# Substitutions in a nanobody against a DUF1952 protein

The target is a DUF1952 domain-containing protein from Chloroflexota.

Target sequence: MFERIVRGIPLWLFREYIEQIGAEGKDDGWLHGEGWRARLTQIEDFEIGSLRVGQVRLEFEGEADSVAGAMAALEPKLMRGGG

Starting nanobody, numbered sequentially along the chain: QVQLQESGGGVVGPGGSLRLACAFSGRTSIGYIVAWFRQTPGEERDFVAAINWPDGATSYGDFVEGRFTITRDNAKNTVNLQMNFLKPEDTADYYCAALSFFGNSNEFDYWGQGTQVTVSS

The two are predicted to dock like this:
Amino acid sequence: MFERIVRGIPLWLFREYIEQIGAEGKDDGWLHGEGWRARLTQIEDFEIGSLRVGQVRLEFEGEADSVAGAMAALEPKLMRGGG
Amino acid sequence: QVQLQESGGGVVGPGGSLRLACAFSGRTSIGYIVAWFRQTPGEERDFVAAINWPDGATSYGDFVEGRFTITRDNAKNTVNLQMNFLKPEDTADYYCAALSFFGNSNEFDYWGQGTQVTVSS
């Protein structure tokens, strides 16, 4: 299991990006790709003073090389679409 | 990997002004929120000011009382803290911090080494 907190991207767009790299949703709450699966959880916002930023927990499970490949494909999308 | 470098600290008299800068170097990714904190020896770190890099929204600690202004400069890759009407109680080490787009905790991911501000008569 690999876990990351990703900030500044809405859950629906994050899910869309994971589907674009080859995942399909199942009834178990996971997005399934070849050799891996991912789960997105909306978590409590990061706060400092009056500022808030949304946070999504990304969980990856699967074969180490498959997870690494999926993450490498995903990161550029998250940085461009985090607006 | 992002590195933060503070500058602009120094010694001023009461009522004086200083302008601090926090420069980002290393990787090209910019922190999502950039903030200033201050600390005196033996005390906990106090929140001074923060700016949301994407939209420029700001927040200030209560003790600032309109005396400080945080701004961003995209061209120079810096965040600045203009400090006016400085008081002796503003004497502290000032640190900048950045919240990255990716993280593993609910804390700021990068910190500078600090710059000393001393307000004395």
């Amino acid at each position: 299991m690999f876990e990351r907190i990703v900030r500044g991207i809405p859950l629906w767009l994050f899910r869309e990006y994971i589907e674009q790299i080859g995942a399909e949703g199942k009834d178990d709450g996971w997005l399934h790709g070849e050799g891996w699966r991912a789960r997105l959880t909306q978590i409590e916002d990061f706060e400092i003073g009056s500022l808030r930023v949304g946070q999504v927990r990304l969980e990856f499970e699967g074969e180490a090389d498959s997870v690494a490949g999926a993450m490498a494909a995903l990161e550029p999308k998250l940085m461009r679409g985090g607006g | 990997q992002v590195q933060l470098q503070e500058s602009g600290g120094g010694v001023v008299g009461p009522g004086g002004s200083l302008r601090l800068a926090c420069a980002f170097s290393g990787r090209t990714s910019i922190g999502y929120i950039v903030a200033w904190f201050r600390q005196t020896p033996g005390e906990e770190r106090d929140f001074v000011a923060a700016i949301n890099w994407p939209d420029g929204a700001t927040s200030y600690g209560d003790f600032v009382e309109g005396r400080f202004t945080i701004t961003r400069d995209n061209a120079k890759n810096t965040v600045n803290l203009q400090m006016n009407f400085l008081k002796p109680e503003d004497t502290a080490d000032y640190y900048c911090a950045a919240l990255s787009f990716f993280g593993n905790s609910n804390e700021f991911d990068y910190w500078g080494q600090g710059t000393q501000v001393t307000v004395s008569s």

All structures and binding effects described here are computed rather than measured.

## Ile51 to Pro

Changing the nanobody's Ile51 to Pro, in CDR2, is computed to be highly unfavorable. The isoleucine only grazes target Leu51, yet the mutant cannot be placed reliably on the target. Proline restricts the backbone and lacks an amide hydrogen, so it may distort CDR2. The starting design remains the incumbent, the best design so far.

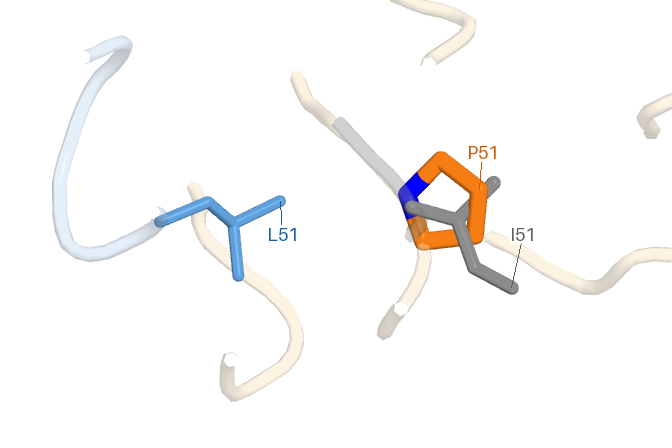
Ile51 to Pro, overlaid on the earlier pose, with the old side chain in gray, the new one in orange and target Leu51 in blue. These views use one predicted model apiece and draw its polar contacts as dashes; the text follows the consensus of the predictions, so the two can differ.

## Asn52 to Ser

With Asn52 to Ser, also in CDR2, the modelled interface improves. Serine packs against target Leu51, which asparagine hardly touched. Nearby, binder Trp53 gains contact with target Met79 and Gly82, and binder Pro54 with Gly82, although some packing is lost elsewhere. The loop may be settling differently against the target. This mutant becomes the incumbent.

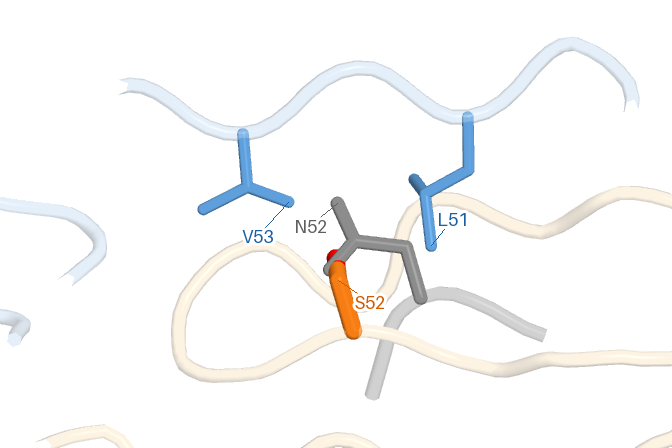
Asn52 to Ser, with target Leu51 and Val53.

## Phe108 to Leu

In CDR3, Phe108 to Leu is computed to be unfavorable. The ring lies against target Phe46 and Ile48, whereas leucine only brushes Ile48. The smaller side chain probably covers this hydrophobic strand surface less well, and Phe108 stays.

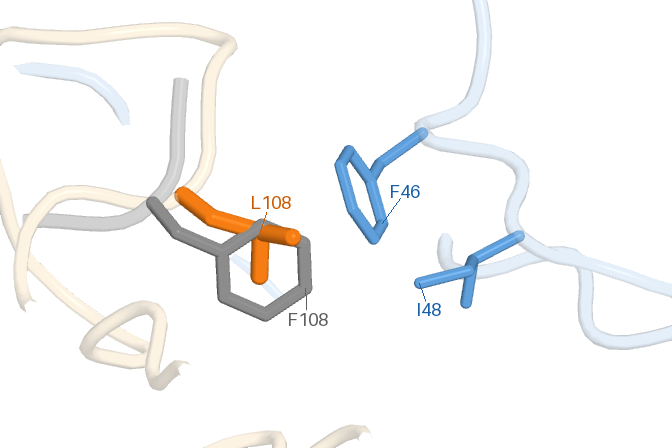
Phe108 to Leu, with target Phe46 and Ile48.

## Ile30 to Val

The CDR1 substitution Ile30 to Val leaves the modelled interface essentially unchanged. Either residue makes only glancing contact with target Met79, so removing a carbon here plausibly matters little. The incumbent keeps Ile30.

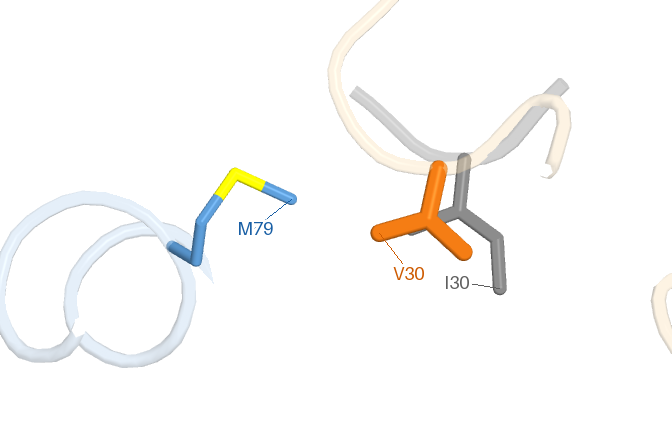
Ile30 to Val, beside target Met79.

## Leu99 to Arg

After Leu99 to Arg in CDR3, the modelled interface deteriorates sharply. Leucine rests against target Arg7 and Phe46, while the mutant yields no dependable binding arrangement. A likely cause is that a long, positive side chain replaces nonpolar packing right beside the target's own arginine. Leu99 is retained.

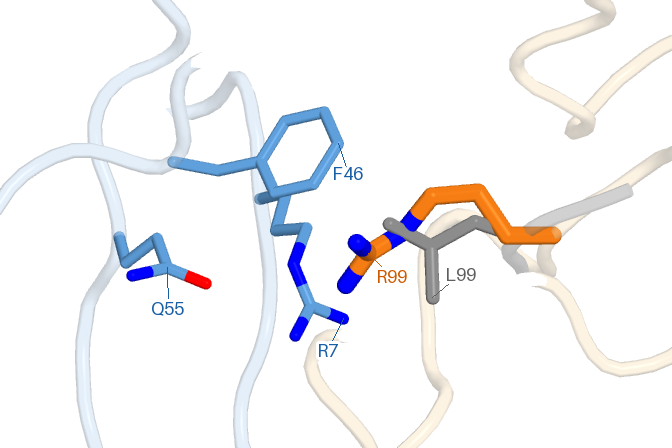
Leu99 to Arg, with target Arg7, Phe46 and Gln55.

## Ser52 to Leu and Gly103 to Tyr

Pairing Ser52 to Leu in CDR2 with Gly103 to Tyr in CDR3 is computed to be strongly unfavorable. Leucine keeps the contact with target Leu51 and adds Val53, and tyrosine preserves the backbone hydrogen bond to target Ile5. Elsewhere, however, binder Ser59 loses its hydrogen bond to the backbone of target Ile48, binder Asn104 loses its bond to target Arg4, and binder Trp53 leaves target Met79.

The added bulk may displace neighboring residues, but neither substitution can be blamed alone. Both are dropped.

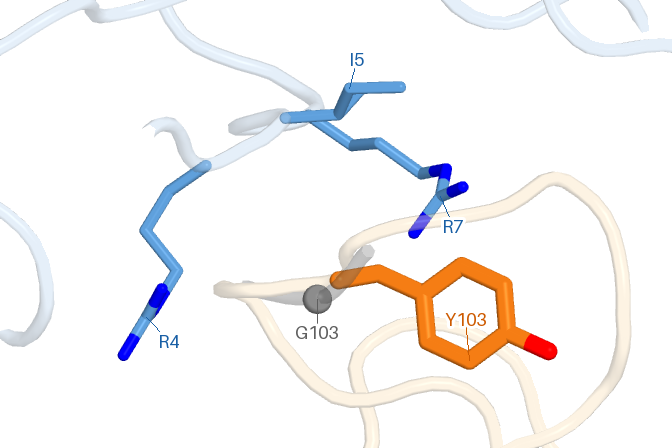
Gly103 to Tyr, with target Arg4, Ile5 and Arg7.

## Phe102 to Gly

The modelled interface deteriorates with Phe102 to Gly in CDR3. Phenylalanine spans target Arg4 and Val6 on a strand and Met71 and Leu78 on the helical surface. Glycine merely skims the strand and reaches neither helical residue, which suggests that this site needs a side chain to fill it. The incumbent stands.

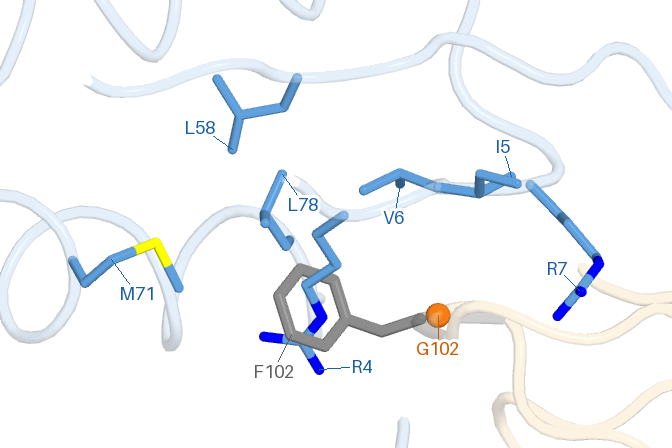
Phe102 to Gly, with target residues including Arg4, Val6, Met71 and Leu78.

## Phe102 to Ile

At the same position, Phe102 to Ile is computed to be favorable. Isoleucine holds on to target Arg4, Val6 and Met71 but gives up Leu78, and binder Trp53 and Pro54 lose contact with target Gly82. These contacts do not explain the gain, though a branched hydrophobic group may fit between strand and helix more comfortably than a ring. Ile102 joins Ser52 in the incumbent.

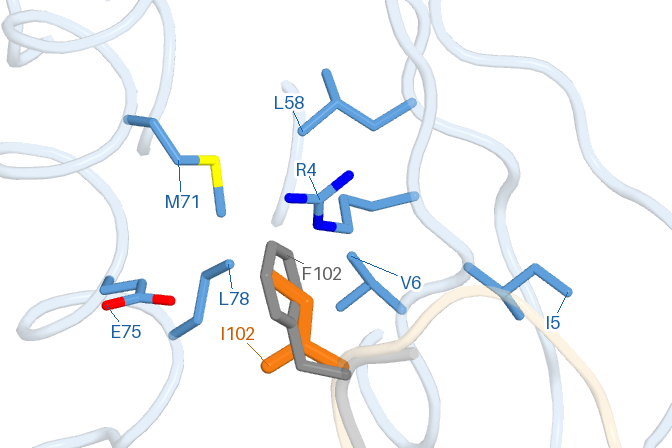
Phe102 to Ile, with target residues including Arg4, Val6, Met71 and Leu78.

## Ser59 to Ile

Ser59 to Ile, in CDR2, makes the modelled interface deteriorate. Serine forms hydrogen bonds to the backbone of target Ile48, Ser50 and Leu51, and to the Ser50 side chain. Isoleucine still packs against Ser50 and Leu51 but makes none of those bonds. The missing hydroxyl is the probable cause, and Ser59 stays.

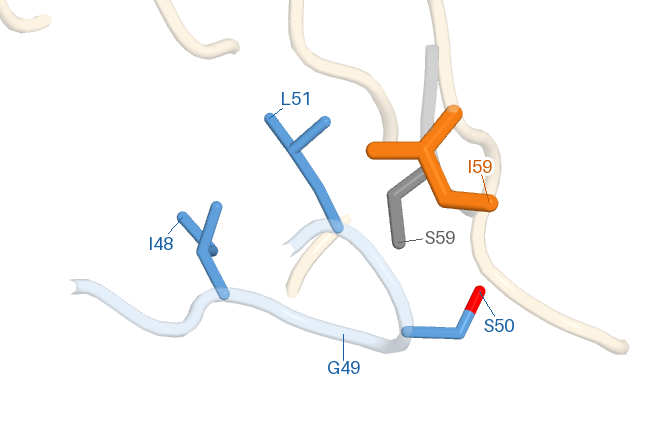
Ser59 to Ile, with target Ile48, Gly49, Ser50 and Leu51.

## Leu99 to Val and Asn104 to Phe

Together, the CDR3 substitutions Leu99 to Val and Asn104 to Phe are computed to be very unfavorable. The shorter valine retains target Phe46 but no longer reaches Arg7. Phenylalanine replaces asparagine's hydrogen bond to target Arg4 with a packing contact. Either loss could matter, and this mutant cannot separate them. Neither substitution is carried forward.

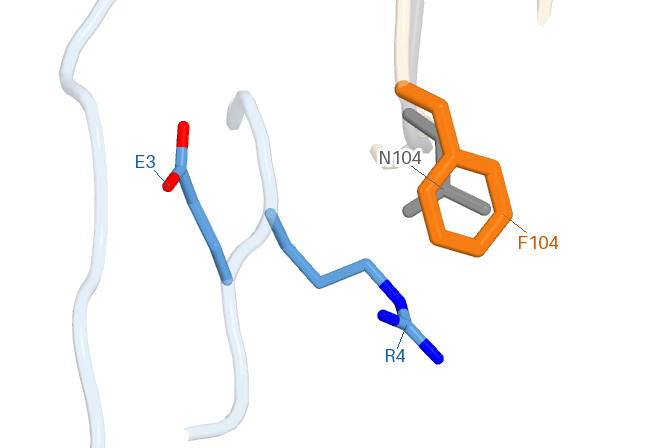
Asn104 to Phe, with target Glu3 and Arg4.

## Ser105 to Val

The modelled interface deteriorates when CDR3 carries Ser105 to Val. Both residues hydrogen-bond to target Arg7 through their backbone, so the contacts offer no explanation. Valine's branching might suit the loop's shape less well. The incumbent keeps serine.

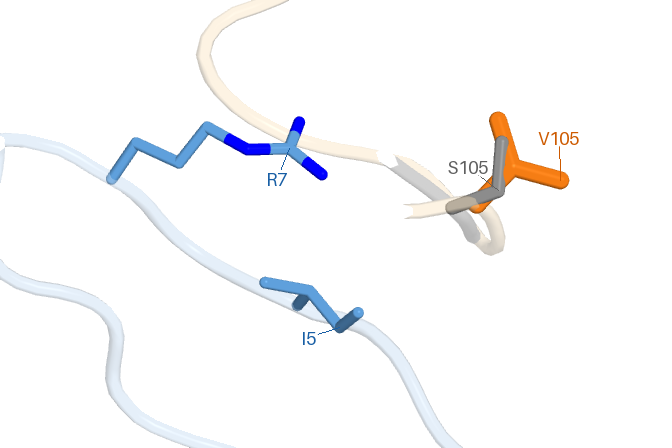
Ser105 to Val, with target Ile5 and Arg7.

## Gly103 to Ser

Gly103 to Ser, in CDR3, is computed to be roughly neutral. The backbone pairing with target Ile5 persists, and serine adds a hydrogen bond to target Arg7. An extra bond need not bring a net gain, since polar groups give up contact with water to form it. Gly103 remains.

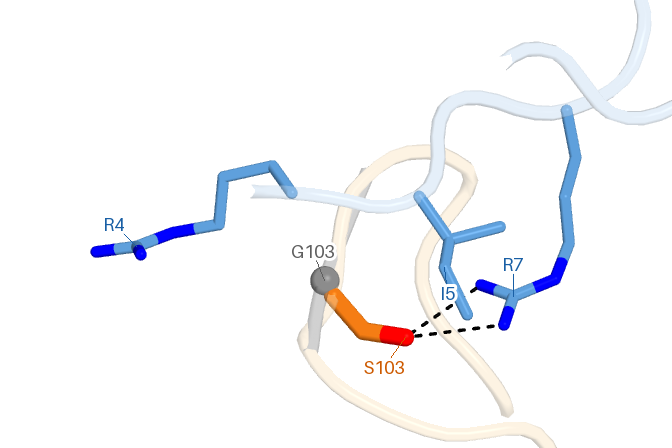
Gly103 to Ser, with target Arg4, Ile5 and Arg7.

## Ser59 to Tyr

With Ser59 to Tyr in CDR2, the modelled interface deteriorates severely. Serine's hydrogen bonds around the target's Ser50 loop disappear, leaving only packing against target Leu51. Binder Ile102 also loses target Met71. Tyrosine has a hydroxyl, but its ring presumably holds that group too far out to take serine's place. The incumbent is unchanged.

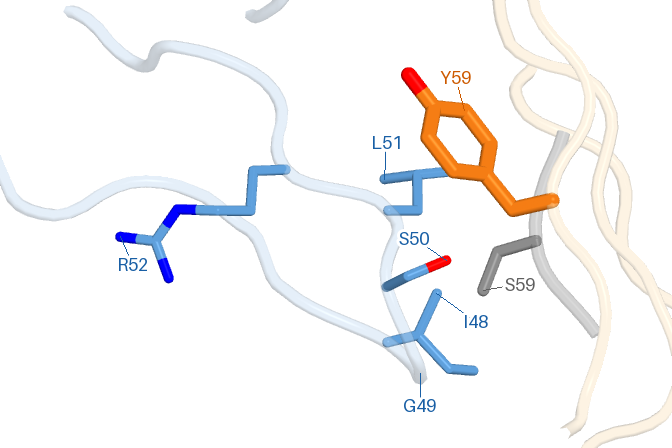
Ser59 to Tyr, with the target segment from Ile48 to Arg52.

## Ser59 to Leu and Leu99 to Phe

A mutant combining Ser59 to Leu in CDR2 and Leu99 to Phe in CDR3 is computed to be highly unfavorable. Its placement on the target is too uncertain to read new contacts. Leucine has no hydroxyl to offer the target's Ser50 loop, and phenylalanine might crowd target Arg7 and Phe46, but their separate effects are unknown. Both are discarded.

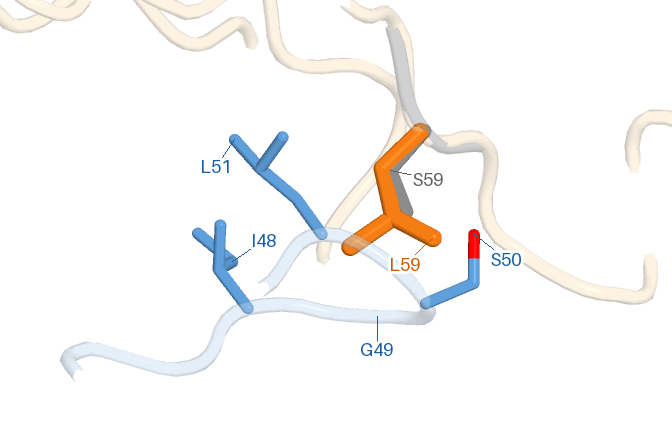
Ser59 to Leu, overlaid on the earlier pose, with target Ile48, Gly49, Ser50 and Leu51.

## Asn104 to Thr

The modelled interface holds about level with Asn104 to Thr in CDR3. A hydrogen bond to target Arg4 gives way to packing against the same residue, and binder Ile102 loses target Met71. That hydrogen bond therefore seems dispensable, at least when threonine takes over. With no clear gain, Asn104 stays.

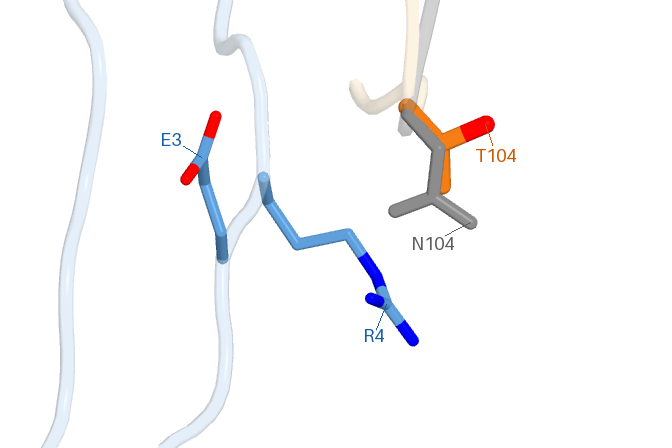
Asn104 to Thr, with target Glu3 and Arg4.

## Pro54 to Ser and Ile102 to Phe

When Pro54 to Ser in CDR2 accompanies Ile102 to Phe in CDR3, the modelled interface deteriorates greatly. Proline leans on target Arg80, whereas serine finds no stable partner. Phenylalanine regains target Leu78, but binder Phe101 loses target Met79.

Undoing the earlier gain at position 102 probably contributes, and removing proline may loosen CDR2, although that substitution is not tested alone. The incumbent keeps Pro54 and Ile102.

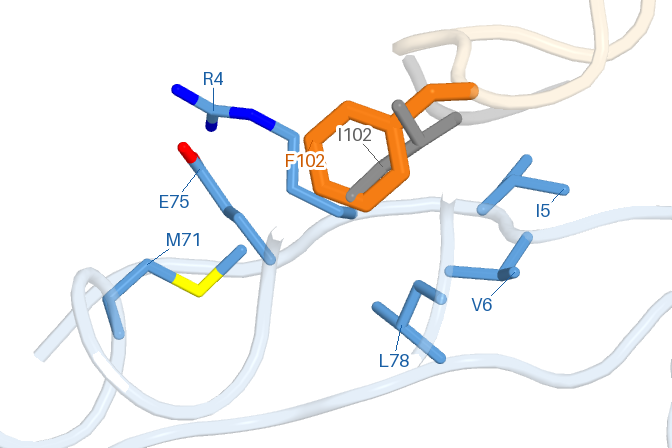
Ile102 to Phe, with target residues including Arg4, Val6, Met71 and Leu78.

## Thr58 to Ile

In CDR2, Thr58 to Ile is computed to make little difference. Threonine lightly touches target Ser50, and isoleucine adds only a similarly faint contact with target Leu51. This position appears peripheral even though it adjoins binder Ser59. The substitution is not kept.

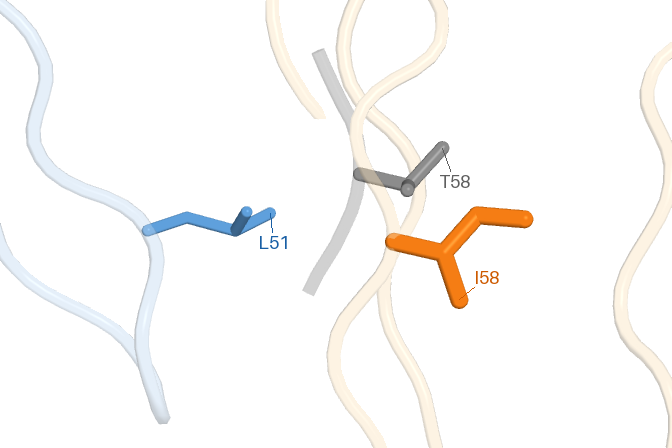
Thr58 to Ile, beside target Leu51.

## Ser52 to Arg and Asn106 to Thr

With Ser52 to Arg in CDR2 and Asn106 to Thr in CDR3, the modelled interface improves. The binder's new arginine maintains packing against target Leu51 and adds a hydrogen bond to the backbone of the target's own Arg52. Threonine trades asparagine's hydrogen bond to target Arg7 and contact with Phe46 for packing against target Ile5. Binder Ile102 also gains target Met79.

Arginine's reach and threonine's methyl group may each suit the neighboring target strand, but the credit cannot be divided. Both enter the incumbent.

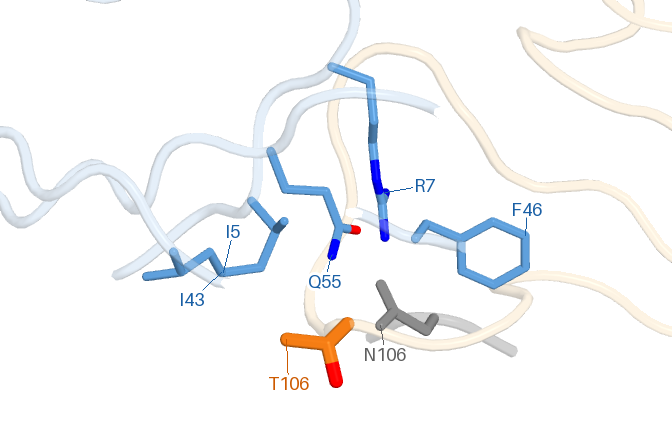
Asn106 to Thr, with target residues including Ile5, Arg7 and Phe46.

## The resulting design

This last incumbent is the best design overall. Relative to the start it carries Asn52 to Arg, Phe102 to Ile and Asn106 to Thr, and its modelled interface is greatly improved and confidently predicted.

Final sequence: QVQLQESGGGVVGPGGSLRLACAFSGRTSIGYIVAWFRQTPGEERDFVAAIRWPDGATSYGDFVEGRFTITRDNAKNTVNLQMNFLKPEDTADYYCAALSFIGNSTEFDYWGQGTQVTVSS

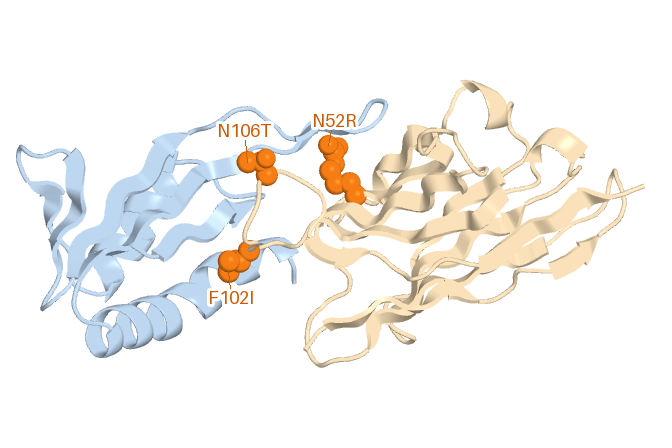
The final complex, with the target in pale blue, the binder in pale orange and the side chains that differ from the start as orange spheres.

## What this target wants from a binder

The predictions favor a CDR3 that runs along the target strand from Arg4 to Arg7. Binder Phe101 and Gly103 pair backbone to backbone with target Arg7 and Ile5, respectively. Arg7 also bonds to the backbones of binder Ser100 and Ser105 and forms a salt bridge with binder Asp109. Around these bonds, the models prefer leucine at binder position 99, against target Arg7 and Phe46, and a hydrophobic side chain at 102, where isoleucine beats phenylalanine and phenylalanine beats glycine.

The target's hydrophobic patch of Phe46, Ile48 and Val53 is covered by binder Tyr32, Ile33, framework Phe37 and Phe47, and Phe108, whose ring is preferred to leucine. The target loop at Ser50 favors a small hydrogen-bonding partner, serine, at binder position 59. Arginine at binder position 52 and threonine at 106 are favored as a pair.

The predictions argue against proline at binder position 51, arginine at 99, hydrophobic or bulky residues at 59, glycine at 102 and valine at 105. The single substitutions tried at 30, 58, 103 and 104 are tolerated but bring no clear predicted benefit.